The target is an outer membrane protein beta-barrel domain-containing protein from Sphingobacterium, possibly a single domain of it: MKKIIFIVLVSLISLEGYGQENMQKKSEIRVGYGLIPVQEIGTMLGEGIFMGLLGREVEHSSGTGTFTAGYSRNLNKRLSIGIDGFYGKNTVSYKDDLGDSKWNVFGGLLNMQYSYLNKIKLKLYGKGGLGYAKFNNRQKEDRASFGALSYQFTPIAIRYGNKIGVYGEFGFGYLGIANVGISLKL

The starting design is a 69-residue minibinder: LLLLFLEDFDRFLRIVAEVAARYRRGLSPDEVEEAIEELRERSPGMILAPIVVGVMESRLEILRRRRRR

Predicted structure:
């Protein structure tokens, strides 16, 4: 197991090196955190409706938000294409001895970004994406899962920095209504 | 554009409210399944519907599994 994981990691690193050293910054990696992602809204609502139909009440709902990582590449001065991954958890608590309903949601989306303004240290842009998410539910020893389309619509976003920067993305979808993080241009 | 997302969300919540009102008493698993299908049929293309319906179906699956034990 460990040796196989190591070989896979080394191979991935080697593929990046084989792709030639990039003398110009055409790519960007990101890590971030999203607030109020749609999957939390939907799981809370779905749990509430389901238990309401059974005559029970939801006592409490909590979630982590969504952790995100992404990679994008400039196609030209205004347009970029990339991928985002997301991961988050939430828990819905019920009255009585039923225990907690735990959700793990992860997935990805393909994105496209359009720059309204693209200066050396400041980028204003919009972003949209579509993909797939998997919702995993665990309640005590029972498990269930389903898949759904993932999406993000981000009419306004800002990045500040040069090689290393900070960004904020504001919209609606699986990356959250607000997503903030750090990016590195390659 | 934002108004379109808000209208979609509001319309979905109205459908949820109507279904919940029709089925307000404690339901059997078969009745819950019927409510889920009604919700699915009345909410085509709505942005939260696949998540909500999927969550409800997952919970129904667990409920039925437990009753068979």
């Amino acid at each position: 197991m460990k040796k196989i994981i190591f070989i896979v990691l080394v191979s991935l690193i080697s593929l990046e090196g084989y792709g030639q050293e990039n003398m110009q910054k055409k790519s960007e990696i990101r890590v971030g955190y999203g607030l109020i992602p749609v999957q939390e809204i939907g799981t809370m609502l779905g749990e509430g409706i389901f238990m309401g139909l059974l005559g029970r009440e939801v006592e409490h709902s909590s979630g982590t938000g969504t952790f995100t990582a992404g990679y994008s590449r400039n196609l030209n001065k205004r347009l970029s294409i990339g991928i985002d991954g997301f991961y988050g958890k939430n828990t819905v608590s019920y009255k009585d001895d039923l225990g907690d309903s735990k959700w793990n949601v992860f997935g990805g989306l393909l994105n496209m970004q359009y720059s309204y303004l693209n200066k050396i240290k400041l980028k204003l842009y919009g972003k949209g994406g579509l993909g797939y998410a998997k919702f995993n539910n665990r309640q005590k020893e029972d498990r269930a899962s389903f898949g759904a389309l993932s999406y993000q619509f981000t009419p306004i976003a800002i990045r500040y920095g040069n090689k290393i920067g900070v960004y904020g993305e504001f919209g609606f979808g699986y990356l959250g209504i607000a997503n903030v993080g750090i990016s590195l241009k390659l | 554009l934002l108004l379109l997302f808000l209208e979609d969300f509001d319309r979905f919540l109205r459908i949820v409210a109507e279904v919940a009102a029709r089925y307000r008493r404690g339901l059997s698993p078969d009745e819950v399944e019927e409510a889920i299908e009604e919700l699915r049929e009345r909410s085509p293309g709505m942005i939260l519907a696949p998540i909500v319906v999927g969550v409800m179906e997952s919970r129904l699956e667990i409920l039925r599994r437990r009753r068979r034990r």

The site combines a mostly hydrophobic helical stretch of the target, V38 to L54, with neighboring strands and loops. The binder's helix 3 runs along this stretch, past target E47 and W103, and ends in arginines beside target D142. Helix 1 meets target L45, I49 and F153. All structures and binding effects here are computed rather than measured.

The first mutant, R24M/I62D, is predicted to be very harmful to binding. Binder R24 is a loop residue with no steady contact, whereas I62, in helix 3, rests against target D142, R143 and A144. An aspartate there would trade hydrophobic surface for a negative charge near D142, a plausible problem, but the mutant has no reliable pose to check.

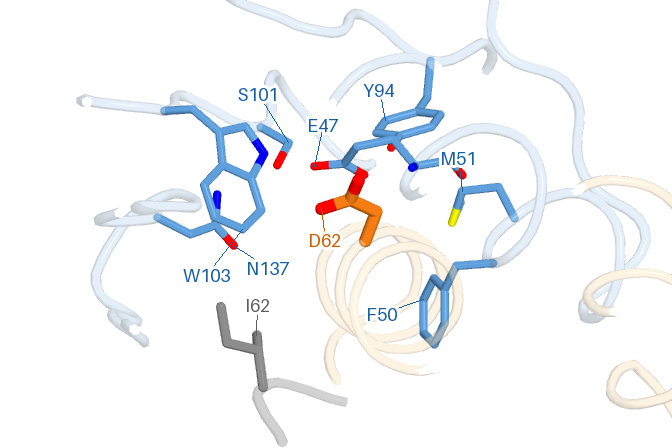
I62D laid onto the earlier design's pose near target F50, W103 and N137, with the old side chain gray, the new one orange and target residues blue. These views use one predicted model apiece and draw its polar contacts as dashes; the text follows the consensus of the predictions, so the two can differ.

V32P/M56K/R66A is expected to perform far worse than the current lead, still the starting design. No convincing complex emerges, so we can only reason from the old contacts. Proline could disturb helix 2 where it meets target F50, lysine brings charge to target G46, I49 and F50, and alanine cannot keep R66's salt bridge to target D142.

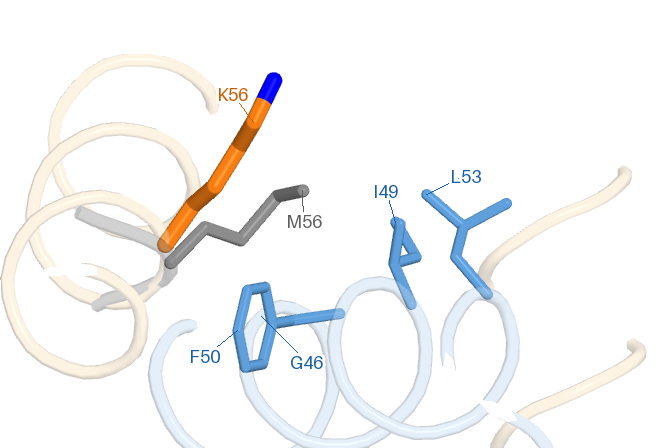
M56K with target G46, I49, F50 and L53.

The predicted effect of V52Q/G54M/V55Y is strongly unfavorable, and the pose is again uncertain. In helix 3, binder V52 and V55 lie against target G42 and G46, respectively and both for the latter, while G54 only grazes target F146. Glycines let helices approach closely, so larger side chains may not fit.

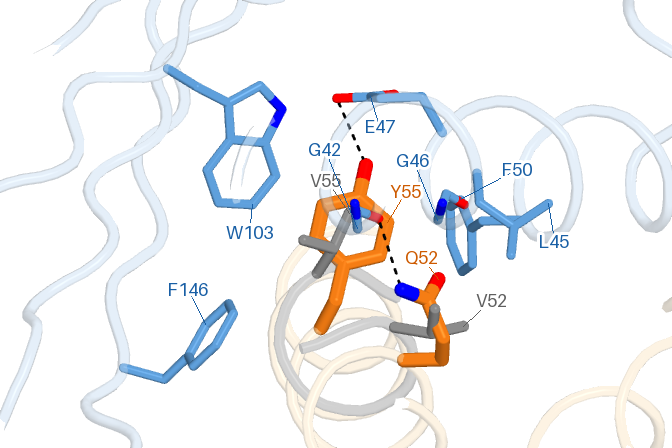
V55Y and V52Q with target G42, L45, G46, E47 and W103.

L27Y/E61Y probably leaves predicted binding just as tight. In the binder's loop, Y27 contacts target L54 and G55, giving up the leucine's packing and backbone hydrogen bond with L53. Y61 stays marginal, like the glutamate, and binder R65 loses its hydrogen bond to target R143. The lost bonds seem dispensable or compensated.

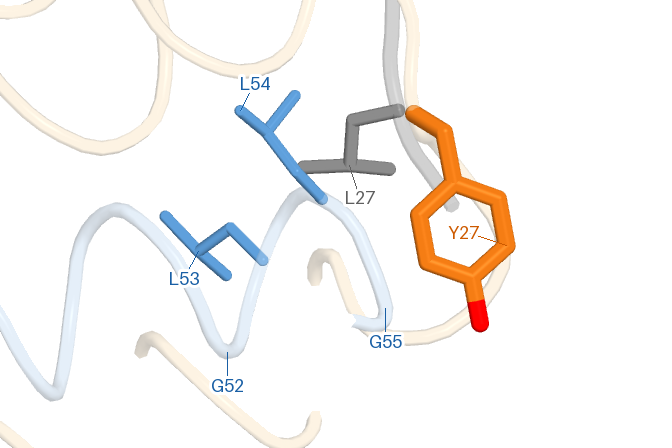
L27Y with target G52, L53, L54 and G55.

The modelled affinity of V55M/R59H/I62W is much lower than the lead's. M55 keeps the valine's partners, but H59 replaces a salt bridge to target E47 with a hydrogen bond and drops the bonds to target Y94 and Q139. W62 loses target A144, and binder R65 and R66 lose their bonds to the target backbone. The added bulk may be displacing the end of helix 3.

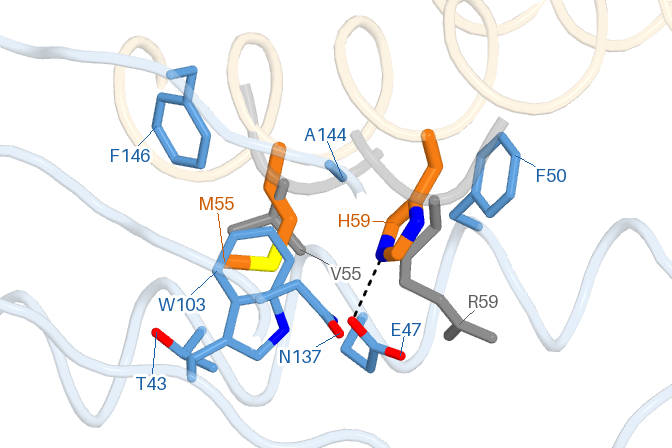
R59H and V55M with target T43, E47, F50 and W103.

As far as predicted binding goes, L27I/I51V is neutral. I27 loses the backbone bond to target L53 and only brushes it. V51, in helix 3, keeps target G42 and F135 but no longer reaches V38 or Y174, so a smaller hydrophobe appears sufficient.

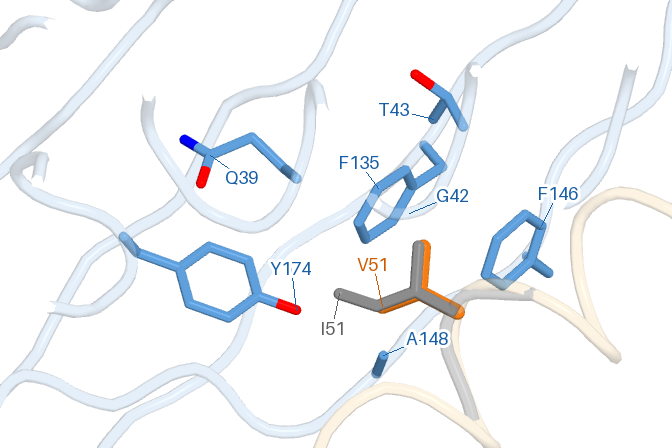
I51V with target G42, F135 and Y174.

In the model, I47L/R59N is beneficial, and it becomes the current lead. Loop residue L47 keeps its backbone bond to target Y151 and its contact with F172, and now packs against Y151 too. N59 gives up the salt bridge and the bond to target Y94, yet hydrogen-bonds to E47 and Q139. Binder L48 gains target I41, while L60 leaves F50. A compact amide may seat the helix better, though the leucine could equally be responsible.

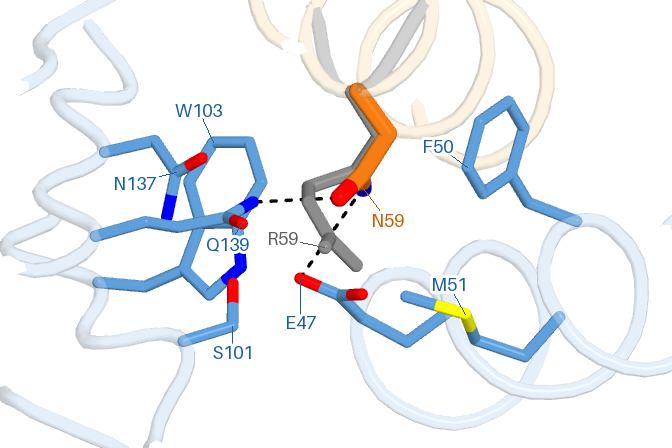
R59N with target E47, F50, W103 and Q139.

G54Y/V55T is computed to perform on par with the current lead. Y54 reaches target F146 and A148, while T55, about the size of valine, keeps T43, G46, E47 and W103 but loses F146. Binder S58 also comes off target W103. The gains and losses may cancel.

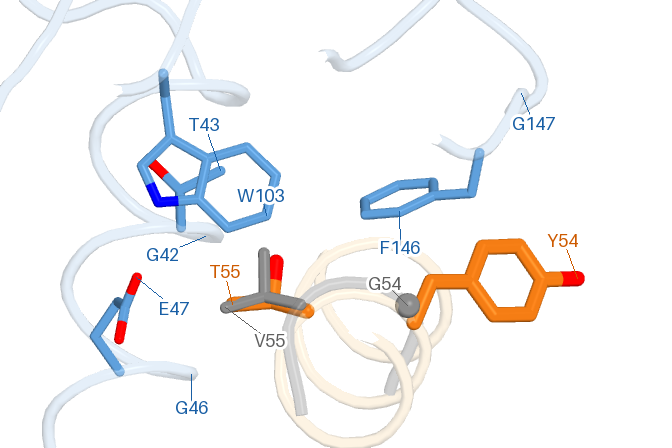
V55T and G54Y with target T43, G46, E47, W103 and F146.

For V52A/M56N, the prediction is very unfavorable. A52 hardly reaches target G42 and G46, which the valine covered. N56 stays against target I49 and F50 and hydrogen-bonds to the backbone of G46 and F50. Those bonds apparently cannot repay the hydrophobic packing lost in the middle of helix 3.

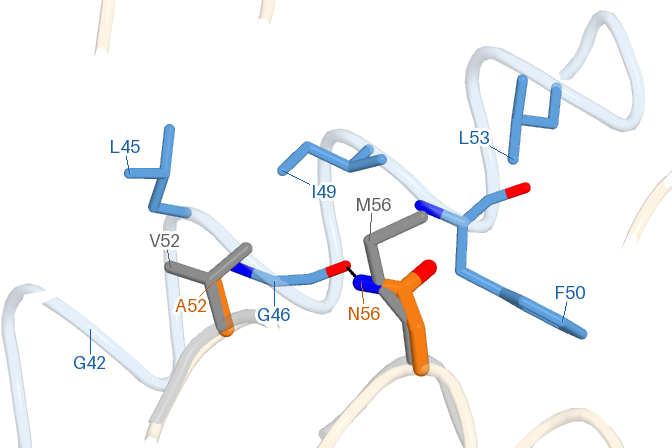
M56N and V52A with target G42, G46, I49 and F50.

I62Y/R65D probably weakens modelled binding. Y62 leaves target Q139, D142 and A144 for K140, and D65 loses the arginine's bond to the target R143 backbone. Binder N59 switches from target Q139 to K140, and R66 loses both its Q139 bond and its D142 salt bridge. An oversized ring or an acid near D142 could each unsettle this network.

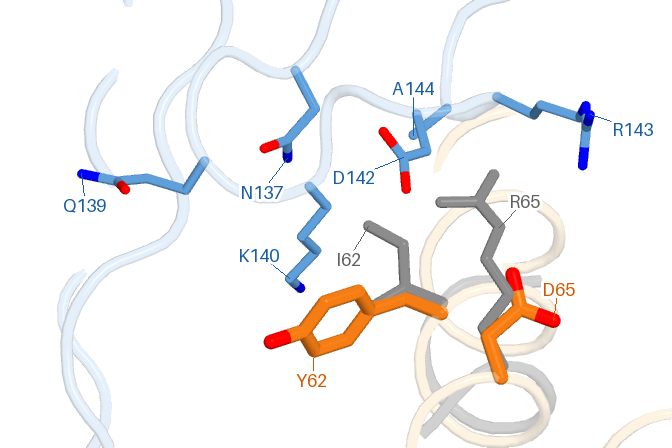
I62Y and R65D with target Q139, K140, D142, R143 and A144.

A20M/V55N seems to have higher predicted affinity than the lead, and replaces it. In helix 1, the alanine scarcely met target L53, whereas methionine extends over I49, G52 and L53. N55 loses target T43 and F146 but keeps G46, E47 and W103, adding a hydrogen bond to the E47 backbone. Binder R25 gains a bond to target G55, and L60 returns to F50. Either the extra hydrophobic coverage or the new bonds could explain the gain.

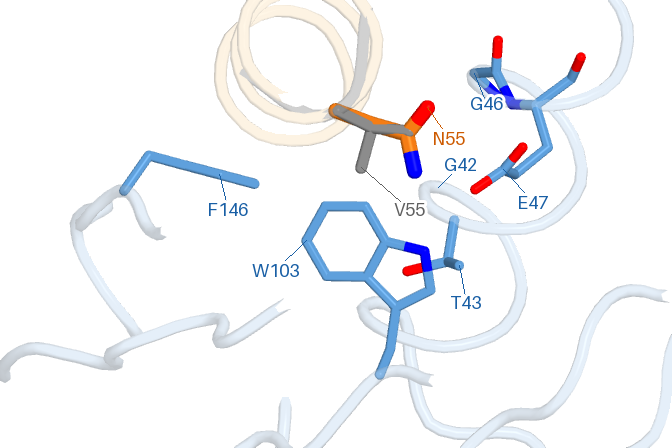
V55N with target T43, G46, E47, W103 and F146.

For computed binding, F5P/R24G/S58T is beneficial, and all three substitutions carry forward. In helix 3, T58 adds target A144 to the serine's W103 contact, plausibly through its extra methyl group. P5, early in helix 1, keeps target F172 but loses F153, and G24 is as peripheral as the arginine was. Binder M20 and V32 lose target L53, and I62 loses R143, so contacts alone do not account for the improvement.

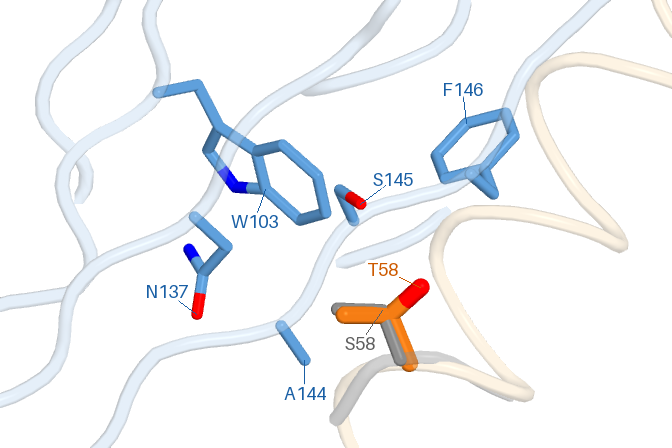
S58T with target W103, A144 and F146.

The model finds L27P/T58S/N59R harmful to binding. P27 still touches target L53 but loses the backbone hydrogen bond, and S58 gives up target A144. R59 restores the salt bridge to target E47, with bonds to Y94 and Q139 that the lead's asparagine also makes. Two of these substitutions reverse parts of earlier gains, which fits a preference for T58 and N59 without isolating either.

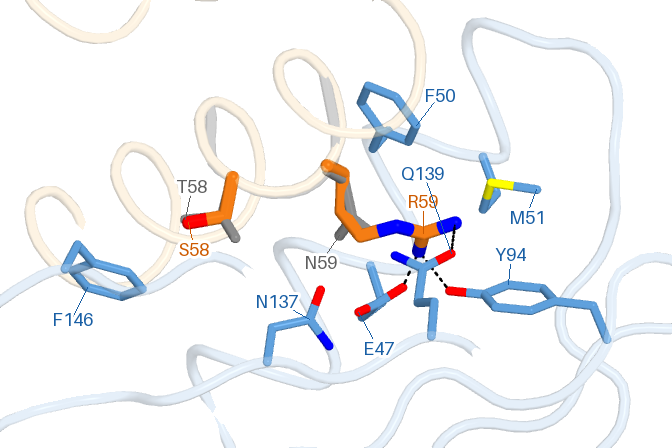
N59R and T58S with target E47, F50, Y94 and Q139.

L1G/L60E is predicted to perform worse than the current lead. Glycine removes the N-terminal leucine's packing on target F153 and P155. E60 still lies against target F50, but a carboxylate is probably a poorer partner for that ring. Binder N55 gains a hydrogen bond to target E47, while N59 loses its bond to Y94.

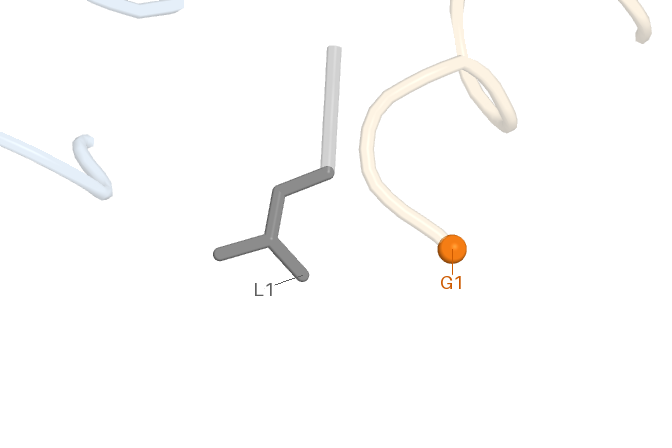
L1G, with the old binder laid onto the new pose and no target residue close enough to be drawn.

V32L/M46L/E57R has essentially no predicted effect. In helix 2, L32 adds target L53 to its F50 contact, and binder M20 regains L53, but binder L63 loses target F50 and L54. Binder positions 46 and 57 make no steady contact before or after, so this looks like an even exchange of packing.

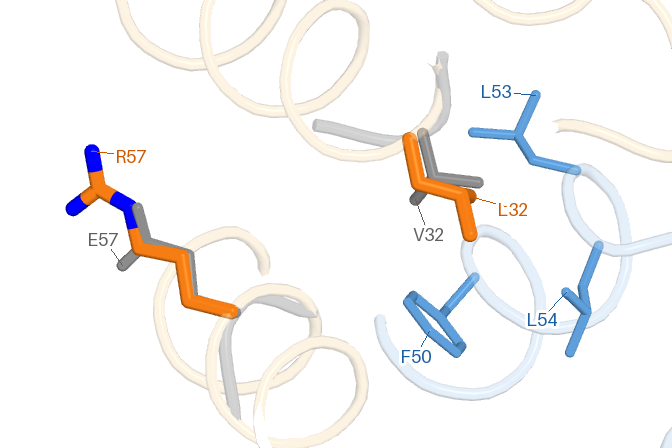
V32L and E57R with target F50, L53 and L54.

L27F/I51R is expected to leave the binder holding the target far less tightly. F27 keeps the backbone bond to target L53 but not the packing. R51 retains the isoleucine's neighbors and adds target Q39, placing a charge among V38, F135 and Y174. Binder F12 and V52 lose target L45 and G46, respectively. Since tyrosine was tolerated at 27, the arginine is the likelier cause.

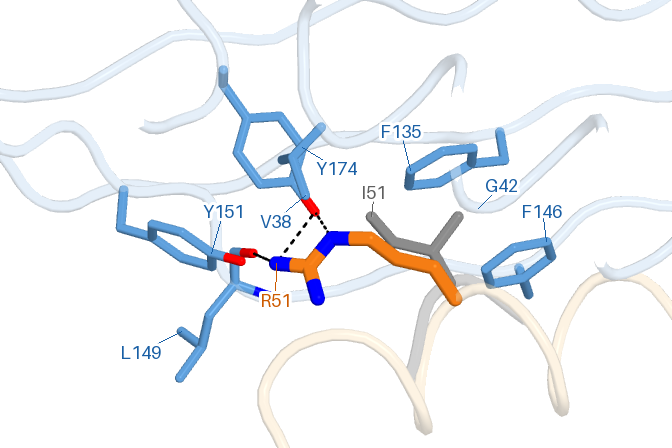
I51R with target V38, G42, F135 and Y174.

The computed affinity of L2P/R25S appears the same as the lead's. In the binder's loop, S25 exchanges the arginine's packing on target G55 for hydrogen bonds to the backbone of G52 and G55. P2 loses a faint contact with target G171, and binder L1 comes off F153 and P155, perhaps offsetting the new bonds.

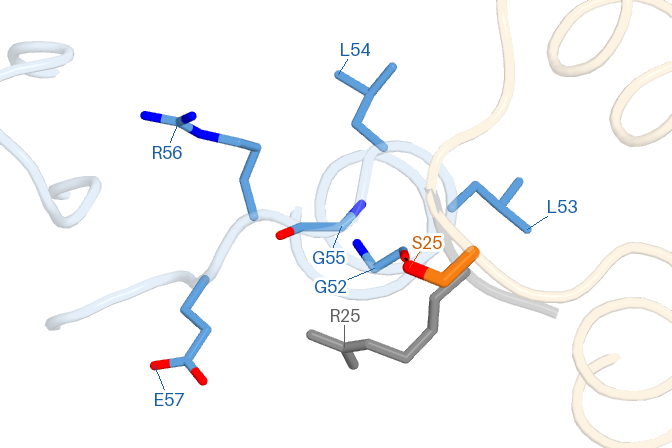
R25S with target G52, L53, L54 and G55.

Where predicted binding is concerned, L3H/D8N/R25S is neutral. Positions 3 and 8, in helix 1, have no steady target contact in either form. S25 makes the same two bonds, this time without displacing binder L1, which suggests that they are worth little more than the arginine's packing.

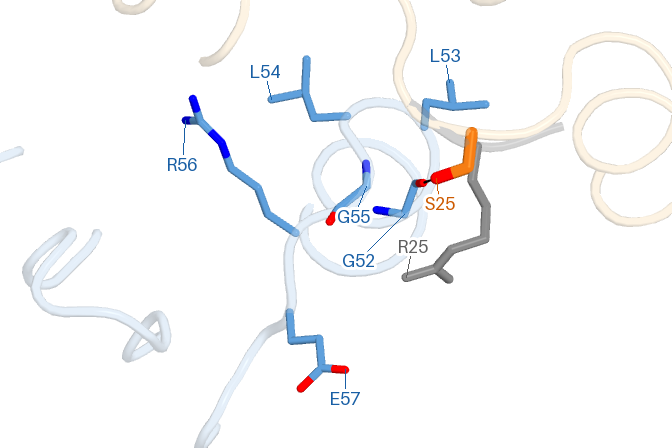
R25S with target G52, G55 and R56.

The best design overall carries F5P/A20M/R24G/I47L/V55N/S58T/R59N and is predicted to bind far better than the start, with a confidently modelled interface: LLLLPLEDFDRFLRIVAEVMARYGRGLSPDEVEEAIEELRERSPGMLLAPIVVGNMETNLEILRRRRRR

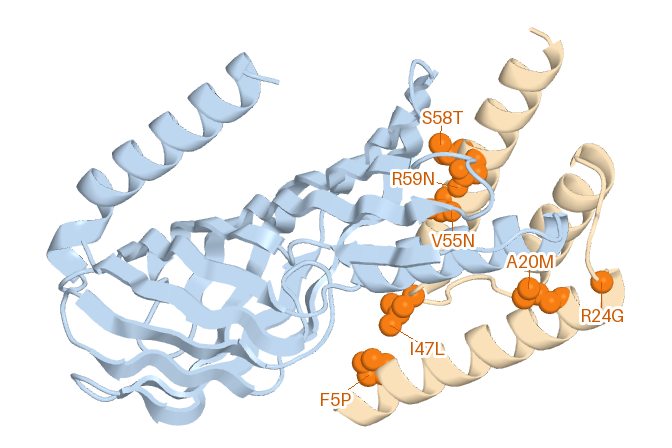
The final complex, with the target pale blue, the binder pale orange and side chains that differ from the start as orange spheres.

Every mutant combines substitutions, so the preferences at single positions are inferences. The predictions favor a binder whose helix 3 fits closely along the target's G42 to F50 face, with hydrophobic side chains at binder positions 51, 52, 56 and 60. Binder F12, L13, V16, M20 and V32 extend that coverage over target L45, I49 and F50, while L47 meets Y151 and F172. Near target E47, W103 and Q139, the favored residues are compact and polar: asparagine at 55 and 59, and threonine at 58. The helix end does best with isoleucine at 62 and its arginines facing target D142 and R143.

The predictions disfavor charge at binder positions 51, 56 and 60, alanine or glutamine at 52, large side chains at 55 and 62, and acids near target D142. Binder positions 2, 3, 8, 25, 46, 54, 57 and 61 tolerate change. An added hydrogen bond or salt bridge does not by itself improve predicted binding, and seems a poor trade when it costs hydrophobic packing along the target helix.